Biochemist: A helical methionine, flanked by leucine and threonine, marks this site on the phosphocarrier protein HPr from Planctomycetia.

The target is: MADVQQTQIVLVQNPNGLHIRPASLVATEAMRYESQITLELEGYKVDAKAALQIMTLGARQGSTITVAASGVDAPQAVEKIAELIGAYYDSDDQTATQDQAS

The starting 80-residue minibinder is: SSIEDKLEELSNKIYRQTESIIQLRRIRRRRERRAKDGDDDDDEDDAQDAAVLKKIERKEKELQEDLNEFLELERKLKSQ

Structure prediction before any mutation:
């Protein structure tokens, strides 16, 4: 029984990529959905509900991530996870980058 | 402050562990592209893939343990 897979592409803007905090945020949000959610970079796929796997995906600033979800809430899951990844922005202390935010 | 120092050291260790796993996975990906030519019966390539995969699994277990320790220490810091 193949469910329709939803996908969205998002650009990582965080200078530190998907390190401990953004990976933890994504995993926590992904767990709120029933769908299976994967992140893919350069042919490597990880479980979006596992922070460790996200951290080891190799995402850096400028990386293009494919967010894919399959399940009853897949459209909402894909949209929210892509939004979190694309919107997350910190630096080591993040004070230097906040002045340029809209 | 000693908890904060440990968190920083653990964060640096976790970052290096993460980089190591990423590099090992890139080595695996290079081998997969070569196998894509479809004429690959090389037993040595299979043995090397198994060794790299096992090394990744060991490193992932170590990373998970350090991540758990990081999160536990961070919780203790916030509860003080």
């Amino acid at each position: 029984m193949a469910d329709v897979q939803q996908t969205q592409i998002v650009l990582v803007q965080n200078p530190n990529g998907l390190h401990i905090r953004p990976a933890s945020l994504v995993a926590t949000e992904a767990m709120r959905y029933e769908s299976q959610i994967t992140l893919e970079l350069e042919g490597y796929k990880v479980d979006a509900k596992a922070a460790l796997q996200i951290m080891t995906l190799g995402a850096r600033q400028g990386s293009t991530i494919t967010v894919a979800a399959s399940g009853v809430d897949a459209p909402q899951a894909v949209e929210k996870i892509a939004e979190l990844i694309g919107a997350y922005y910190d630096s080591d202390d993040q004070t230097a980058t906040q002045d340029q935010a809209s | 402050s000693s908890i904060e120092d440990k968190l920083e050291e653990l964060s640096n260790k976790i970052y290096r562990q993460t980089e190591s796993i990423i590099q090992l996975r890139r080595i695996r990906r290079r081998r997969e592209r070569r196998a894509k030519d479809g004429d690959d019966d090389d037993d040595e390539d299979d043995a090397q893939d198994a060794a790299v995969l096992k090394k990744i699994e060991r490193k992932e277990k170590e990373l998970q343990e350090d991540l758990n320790e990081f999160l536990e220490l961070e919780r203790k810091l916030k509860s003080q």

Structural biologist: Every structure and outcome here is a prediction from modeled complexes, not a measurement.

Biochemist: Describe the change in predicted affinity from E19Y, I21Y and L63E together.

Structural biologist: Predicted affinity falls sharply, and no reliable complex emerges. In the parent sequence, Glu19 and Ile21 on helix 1 graze HPr's Arg60 and rest against its Thr56, respectively, while Leu63 on helix 2 meets its Leu52. Added bulk or a buried charge could be responsible.

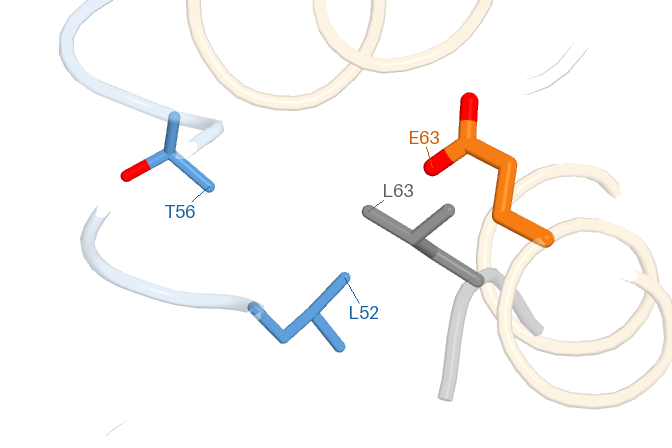
L63E near target Leu52 and Thr56, with the old side chain gray, the new one orange and target residues blue. These views use one predicted model apiece and draw its polar contacts as dashes; the text counts only contacts that most of the models share.

Biochemist: Which direction does binding move with E60A, on helix 2?

Structural biologist: Predicted binding stays about flat. Glutamate lies against HPr's Leu52 and alanine hardly reaches it, so that contact seems to contribute little. Glu60 stays.

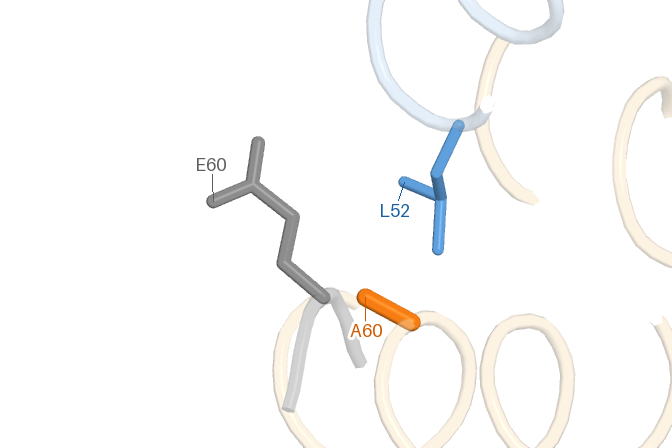
E60A beside target Leu52.

Biochemist: Say we combine E19R, R25F and L67F. Gain, loss or no real change?

Structural biologist: A large predicted loss, with no dependable binding mode. The parent's Arg25 hydrogen-bonds to HPr's Thr56, which phenylalanine cannot do, and its Leu67 touches HPr's Met55. Arg19 might also repel the target's Arg60. This mutant cannot separate those effects.

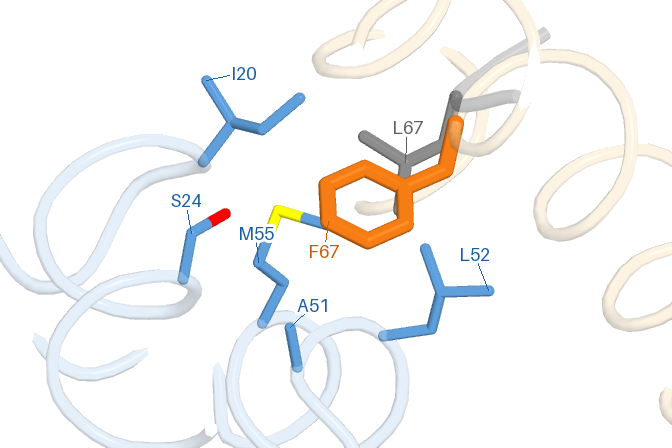
L67F amid target Ile20, Leu52 and Met55.

Biochemist: Say what I21K does to the interaction.

Structural biologist: It greatly loosens the predicted interaction, leaving the binder without a settled position. Isoleucine covers HPr's Thr56, and burying lysine's charge there is probably costly.

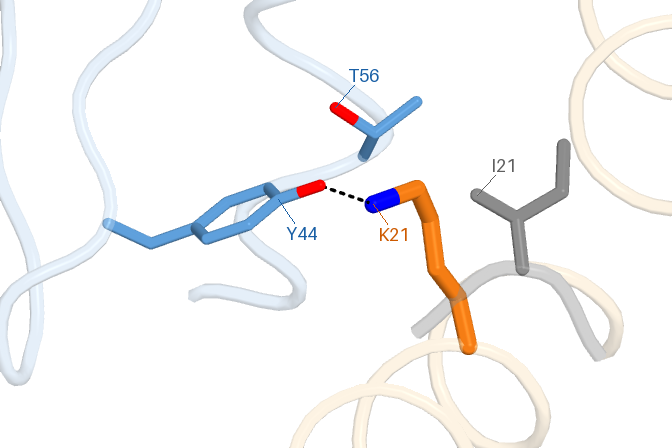
I21K near target Tyr44 and Thr56.

Biochemist: How does predicted affinity change with E74L, on helix 2?

Structural biologist: It falls steeply, again without a trustworthy complex. Glu74 only brushes HPr's Arg21, but opposite charges attract at a distance, and leucine may forfeit that pull.

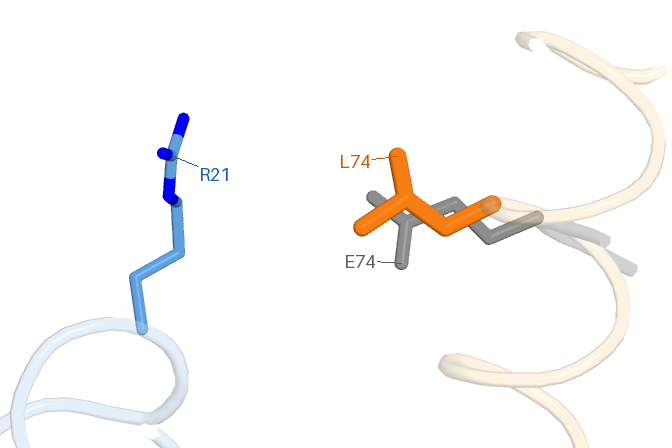
E74L near target Arg21.

Biochemist: Which way does binding move with F70W, on the same helix?

Structural biologist: Upward, in the prediction. Phenylalanine contacts HPr's Ile20, while the larger indole also reaches its Arg21. Aromatic faces suit arginine, which may outweigh the binder's positive Lys78 now sitting near that residue. This mutant becomes the parent sequence.

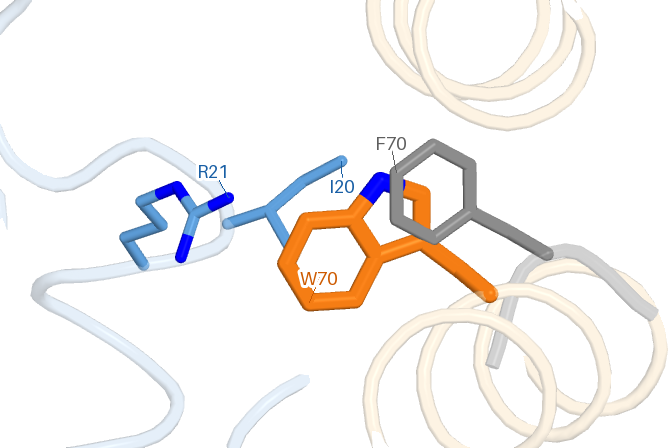
F70W beside target Ile20 and Arg21.

Biochemist: Suppose we introduce R25K, R29F and W70Y. Gain, loss or neither?

Structural biologist: No real predicted change. Lys25 keeps hydrogen bonds to HPr's Tyr44 and Thr56, though not to the latter's backbone. On helix 1, Phe29 trades the target's Tyr44 for Gly43, while Tyr70 gives up its Arg21. Binder Glu19 gains a salt bridge to target Arg60. These effects may cancel, and the parent stands.

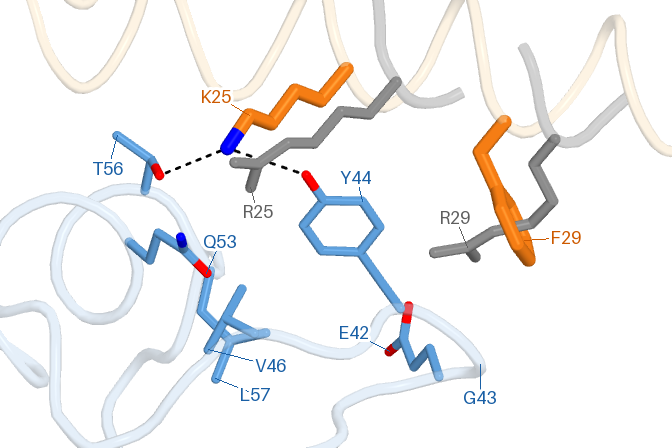
R25K and R29F near target Gly43, Tyr44 and Thr56.

Biochemist: What do I21L, R25E and L67F do to the interaction?

Structural biologist: Nothing notable is predicted, so none is kept. Leu21 still covers HPr's Thr56, but Glu25 loses arginine's hydrogen bonds. Phe67 adds the target's Ile20 and Ala51 to Leu52 and Met55, and the Glu19 salt bridge appears again. Apparently the bonds from position 25 are dispensable in this combination.

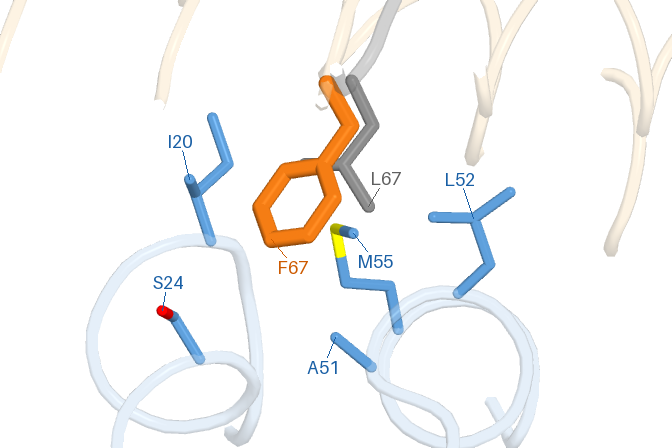
L67F against target Ile20, Ala51, Leu52 and Met55.

Biochemist: Describe the predicted affinity with L67F alone.

Structural biologist: It holds steady. The ring makes the same broader contacts, while binder Glu60 leaves target Leu52. Touching more residues need not help, and leucine remains.

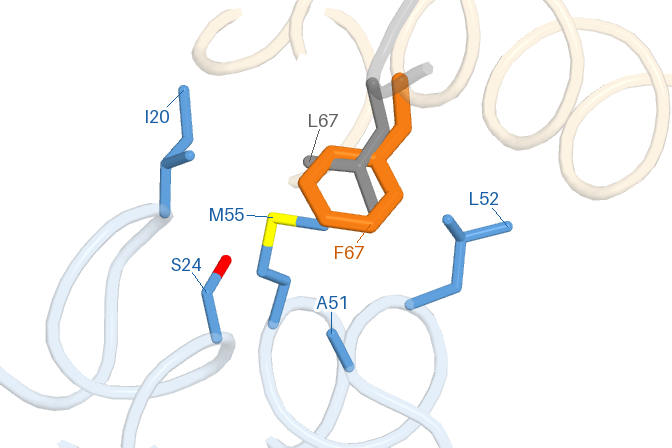
L67F with target Ile20, Ala51, Leu52 and Met55.

Biochemist: Where does binding go with I14F, E60D and L63M?

Structural biologist: Predicted binding goes down. On helix 1, Phe14 reaches HPr's Met55 as well as Ile20. Asp60 scarcely meets its Leu52, and Met63 keeps leucine's partners. However, binder Thr18 and Ile22 lose target Thr56, and binder Arg29 loses target Tyr44. Extra bulk may be nudging helix 1 away.

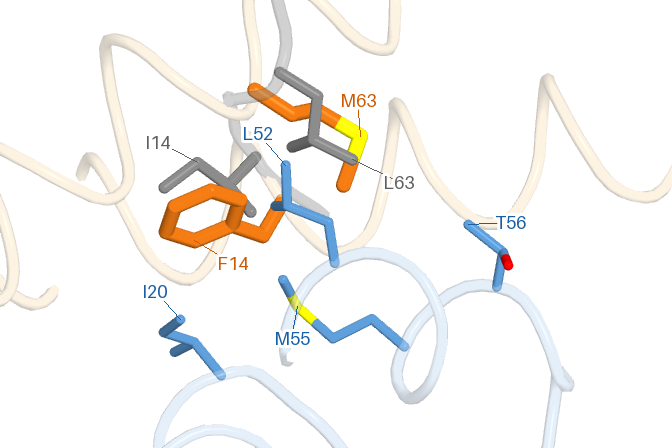
L63M and I14F near target Ile20, Leu52, Met55 and Thr56.

Biochemist: Say we make only R25K. Gain, loss or no change?

Structural biologist: A predicted gain, and this becomes the parent sequence. Lysine still hydrogen-bonds to HPr's Tyr44 and Thr56, while dropping the backbone bond. Binder Lys78 is no longer close to target Arg21, which might ease repulsion, but the local contacts do not explain the gain.

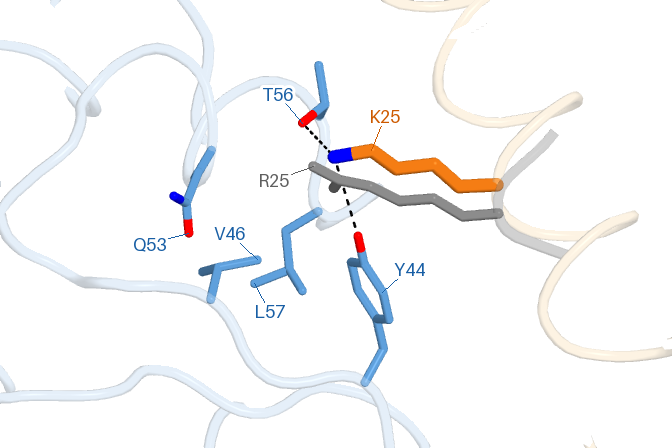
R25K near target Tyr44 and Thr56.

Biochemist: Say what R29F now does to the interaction.

Structural biologist: It loosens the modeled interaction. Arginine lies against Tyr44, on a strand of HPr, whereas phenylalanine finds no lasting partner. Arg29 stays.

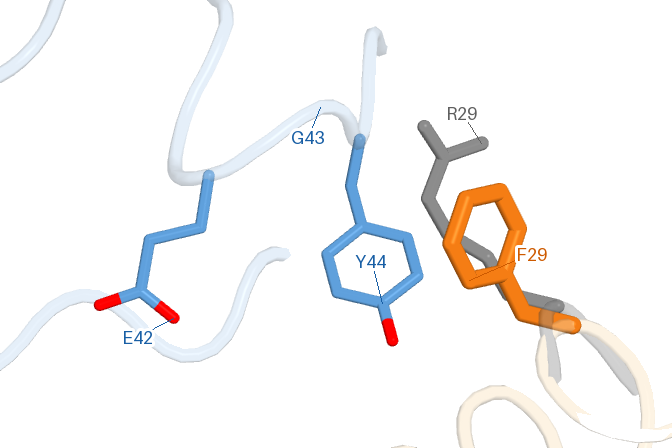
R29F near target Glu42, Gly43 and Tyr44.

Biochemist: What happens to predicted affinity with Y15F, on helix 1?

Structural biologist: It is about unchanged. Tyrosine's contact with HPr's His19 disappears along with the hydroxyl, while binder Leu67 picks up target Ile20. The histidine contact looks inessential, though Tyr15 is retained.

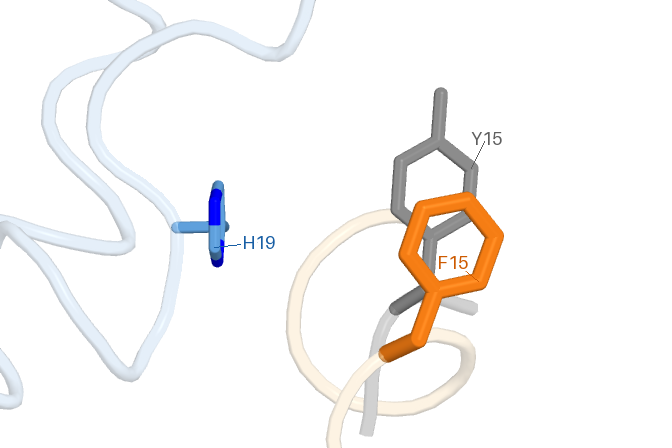
Y15F beside target His19.

Biochemist: Which direction does binding take with I14E?

Structural biologist: Far downward, by prediction. Glutamate keeps HPr's Ile20 and adds Met55, and binder Leu63 and Leu67 gain contacts as Gln64 loses one. Yet a carboxylate between nonpolar side chains sheds water without finding a compensating charge, which probably explains the drop.

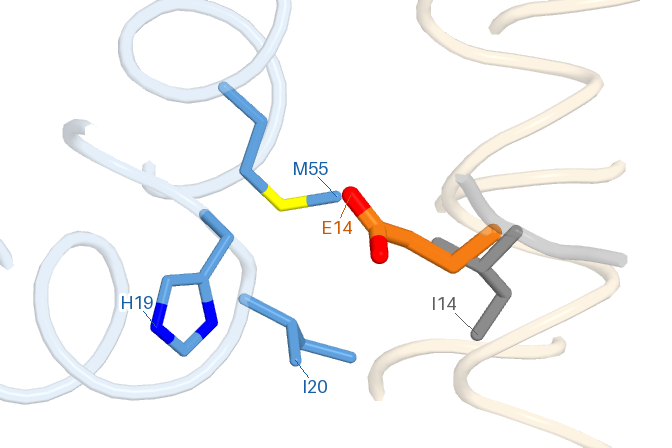
I14E near target His19, Ile20 and Met55.

Biochemist: Suppose we put in T18V, I22V and L67I. Gain, loss or neither?

Structural biologist: A predicted gain, and all three enter the parent sequence. On helix 1, Val18 keeps HPr's Met55 and Thr56, with a methyl replacing a hydroxyl, and the smaller Val22 keeps its Thr56 and loop residue Gly58. Ile67 spans the target's Ile20, Leu52 and Met55, where leucine last touched only Met55. Binder Ile14 reaches that methionine too. A snugger nonpolar fit is plausible, but no single replacement can take the credit.

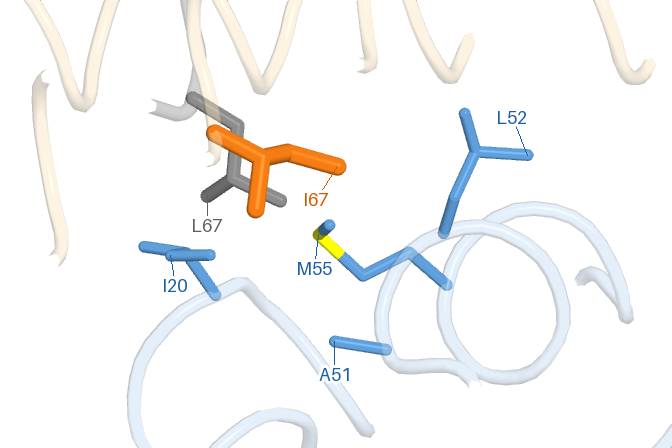
L67I amid target Ile20, Leu52 and Met55.

Biochemist: How do R29F, V52I and K54A affect the interaction?

Structural biologist: They loosen it in the model. Phe29 meets HPr's Gly43 instead of Tyr44, and binder Ile14 loses target Met55. Binder positions 52 and 54, on helix 2, make no persistent target contact before or after. Suspicion falls on Phe29, and the parent stands.

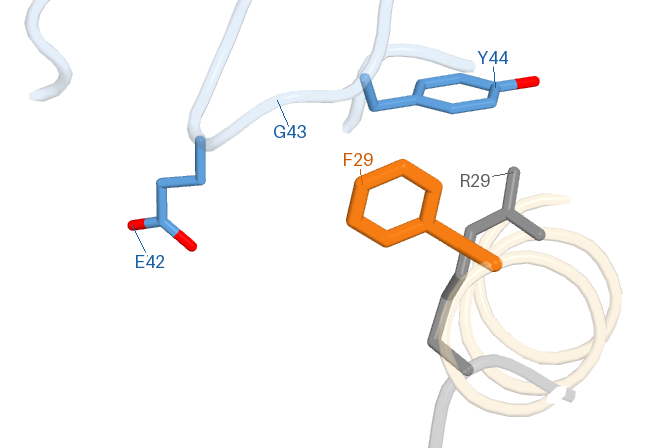
R29F beside target Gly43 and Tyr44.

Biochemist: Describe the change in predicted affinity from R29F alone on this parent.

Structural biologist: It falls, even though phenylalanine now touches HPr's Tyr44 as arginine does. Contact alone cannot explain that. Arginine's charge or flexibility may suit this edge better, so it stays.

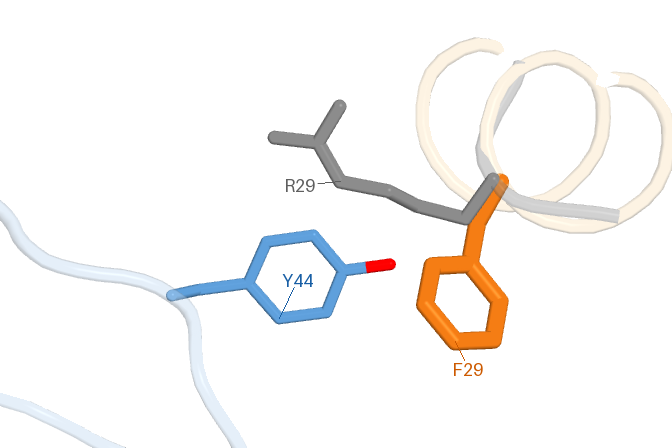
R29F near target Tyr44, with the old binder laid onto the new pose.

Biochemist: Which way does binding move with E65K?

Structural biologist: Predicted binding stays about level. Neither side chain at this helix 2 position steadily touches HPr, probably why reversing the charge matters little. Glu65 is kept.

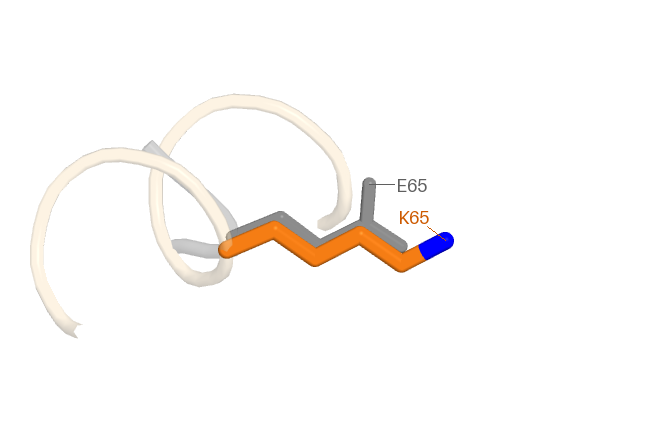
E65K, with no target residue close enough to draw.

Biochemist: Which design comes out best, and what does HPr want from a binder?

Structural biologist: The best carries T18V, I22V, R25K, L67I and F70W. It has a confidently modeled interface and is predicted to bind far better than the start.

Its sequence is: SSIEDKLEELSNKIYRQVESIVQLKRIRRRRERRAKDGDDDDDEDDAQDAAVLKKIERKEKELQEDINEWLELERKLKSQ

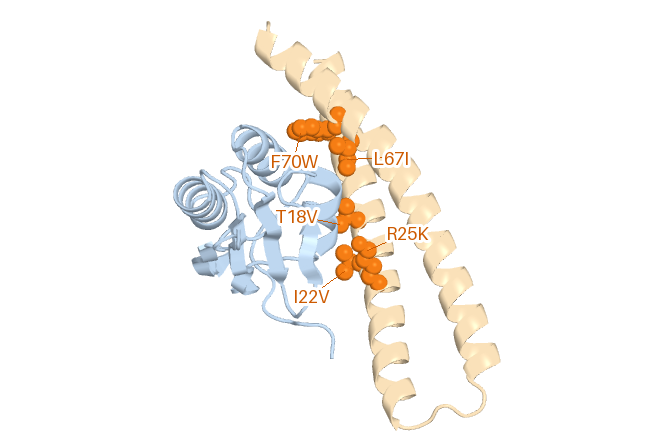
The final complex, with HPr pale blue, the binder pale orange and side chains that differ from the start as orange spheres.

Structural biologist: The predictions favor nonpolar, mostly aliphatic side chains over HPr's helical Ile20, Leu52, Met55 and Thr56, supplied by binder Ile14, Val18, Ile21, Val22, Leu63 and Ile67. Around the target's Arg21, they favor tryptophan at binder position 70 and glutamate at 74, which forms a salt bridge in the final model. Near the target's Tyr44, they prefer arginine at 29 and lysine at 25, although that lysine makes no steady contact in the final complex. Binder positions 15, 60 and 65 tolerate the single replacements tried. The things to avoid are charge at 14 or 21, phenylalanine at 29, and trading the acid at 74 for leucine.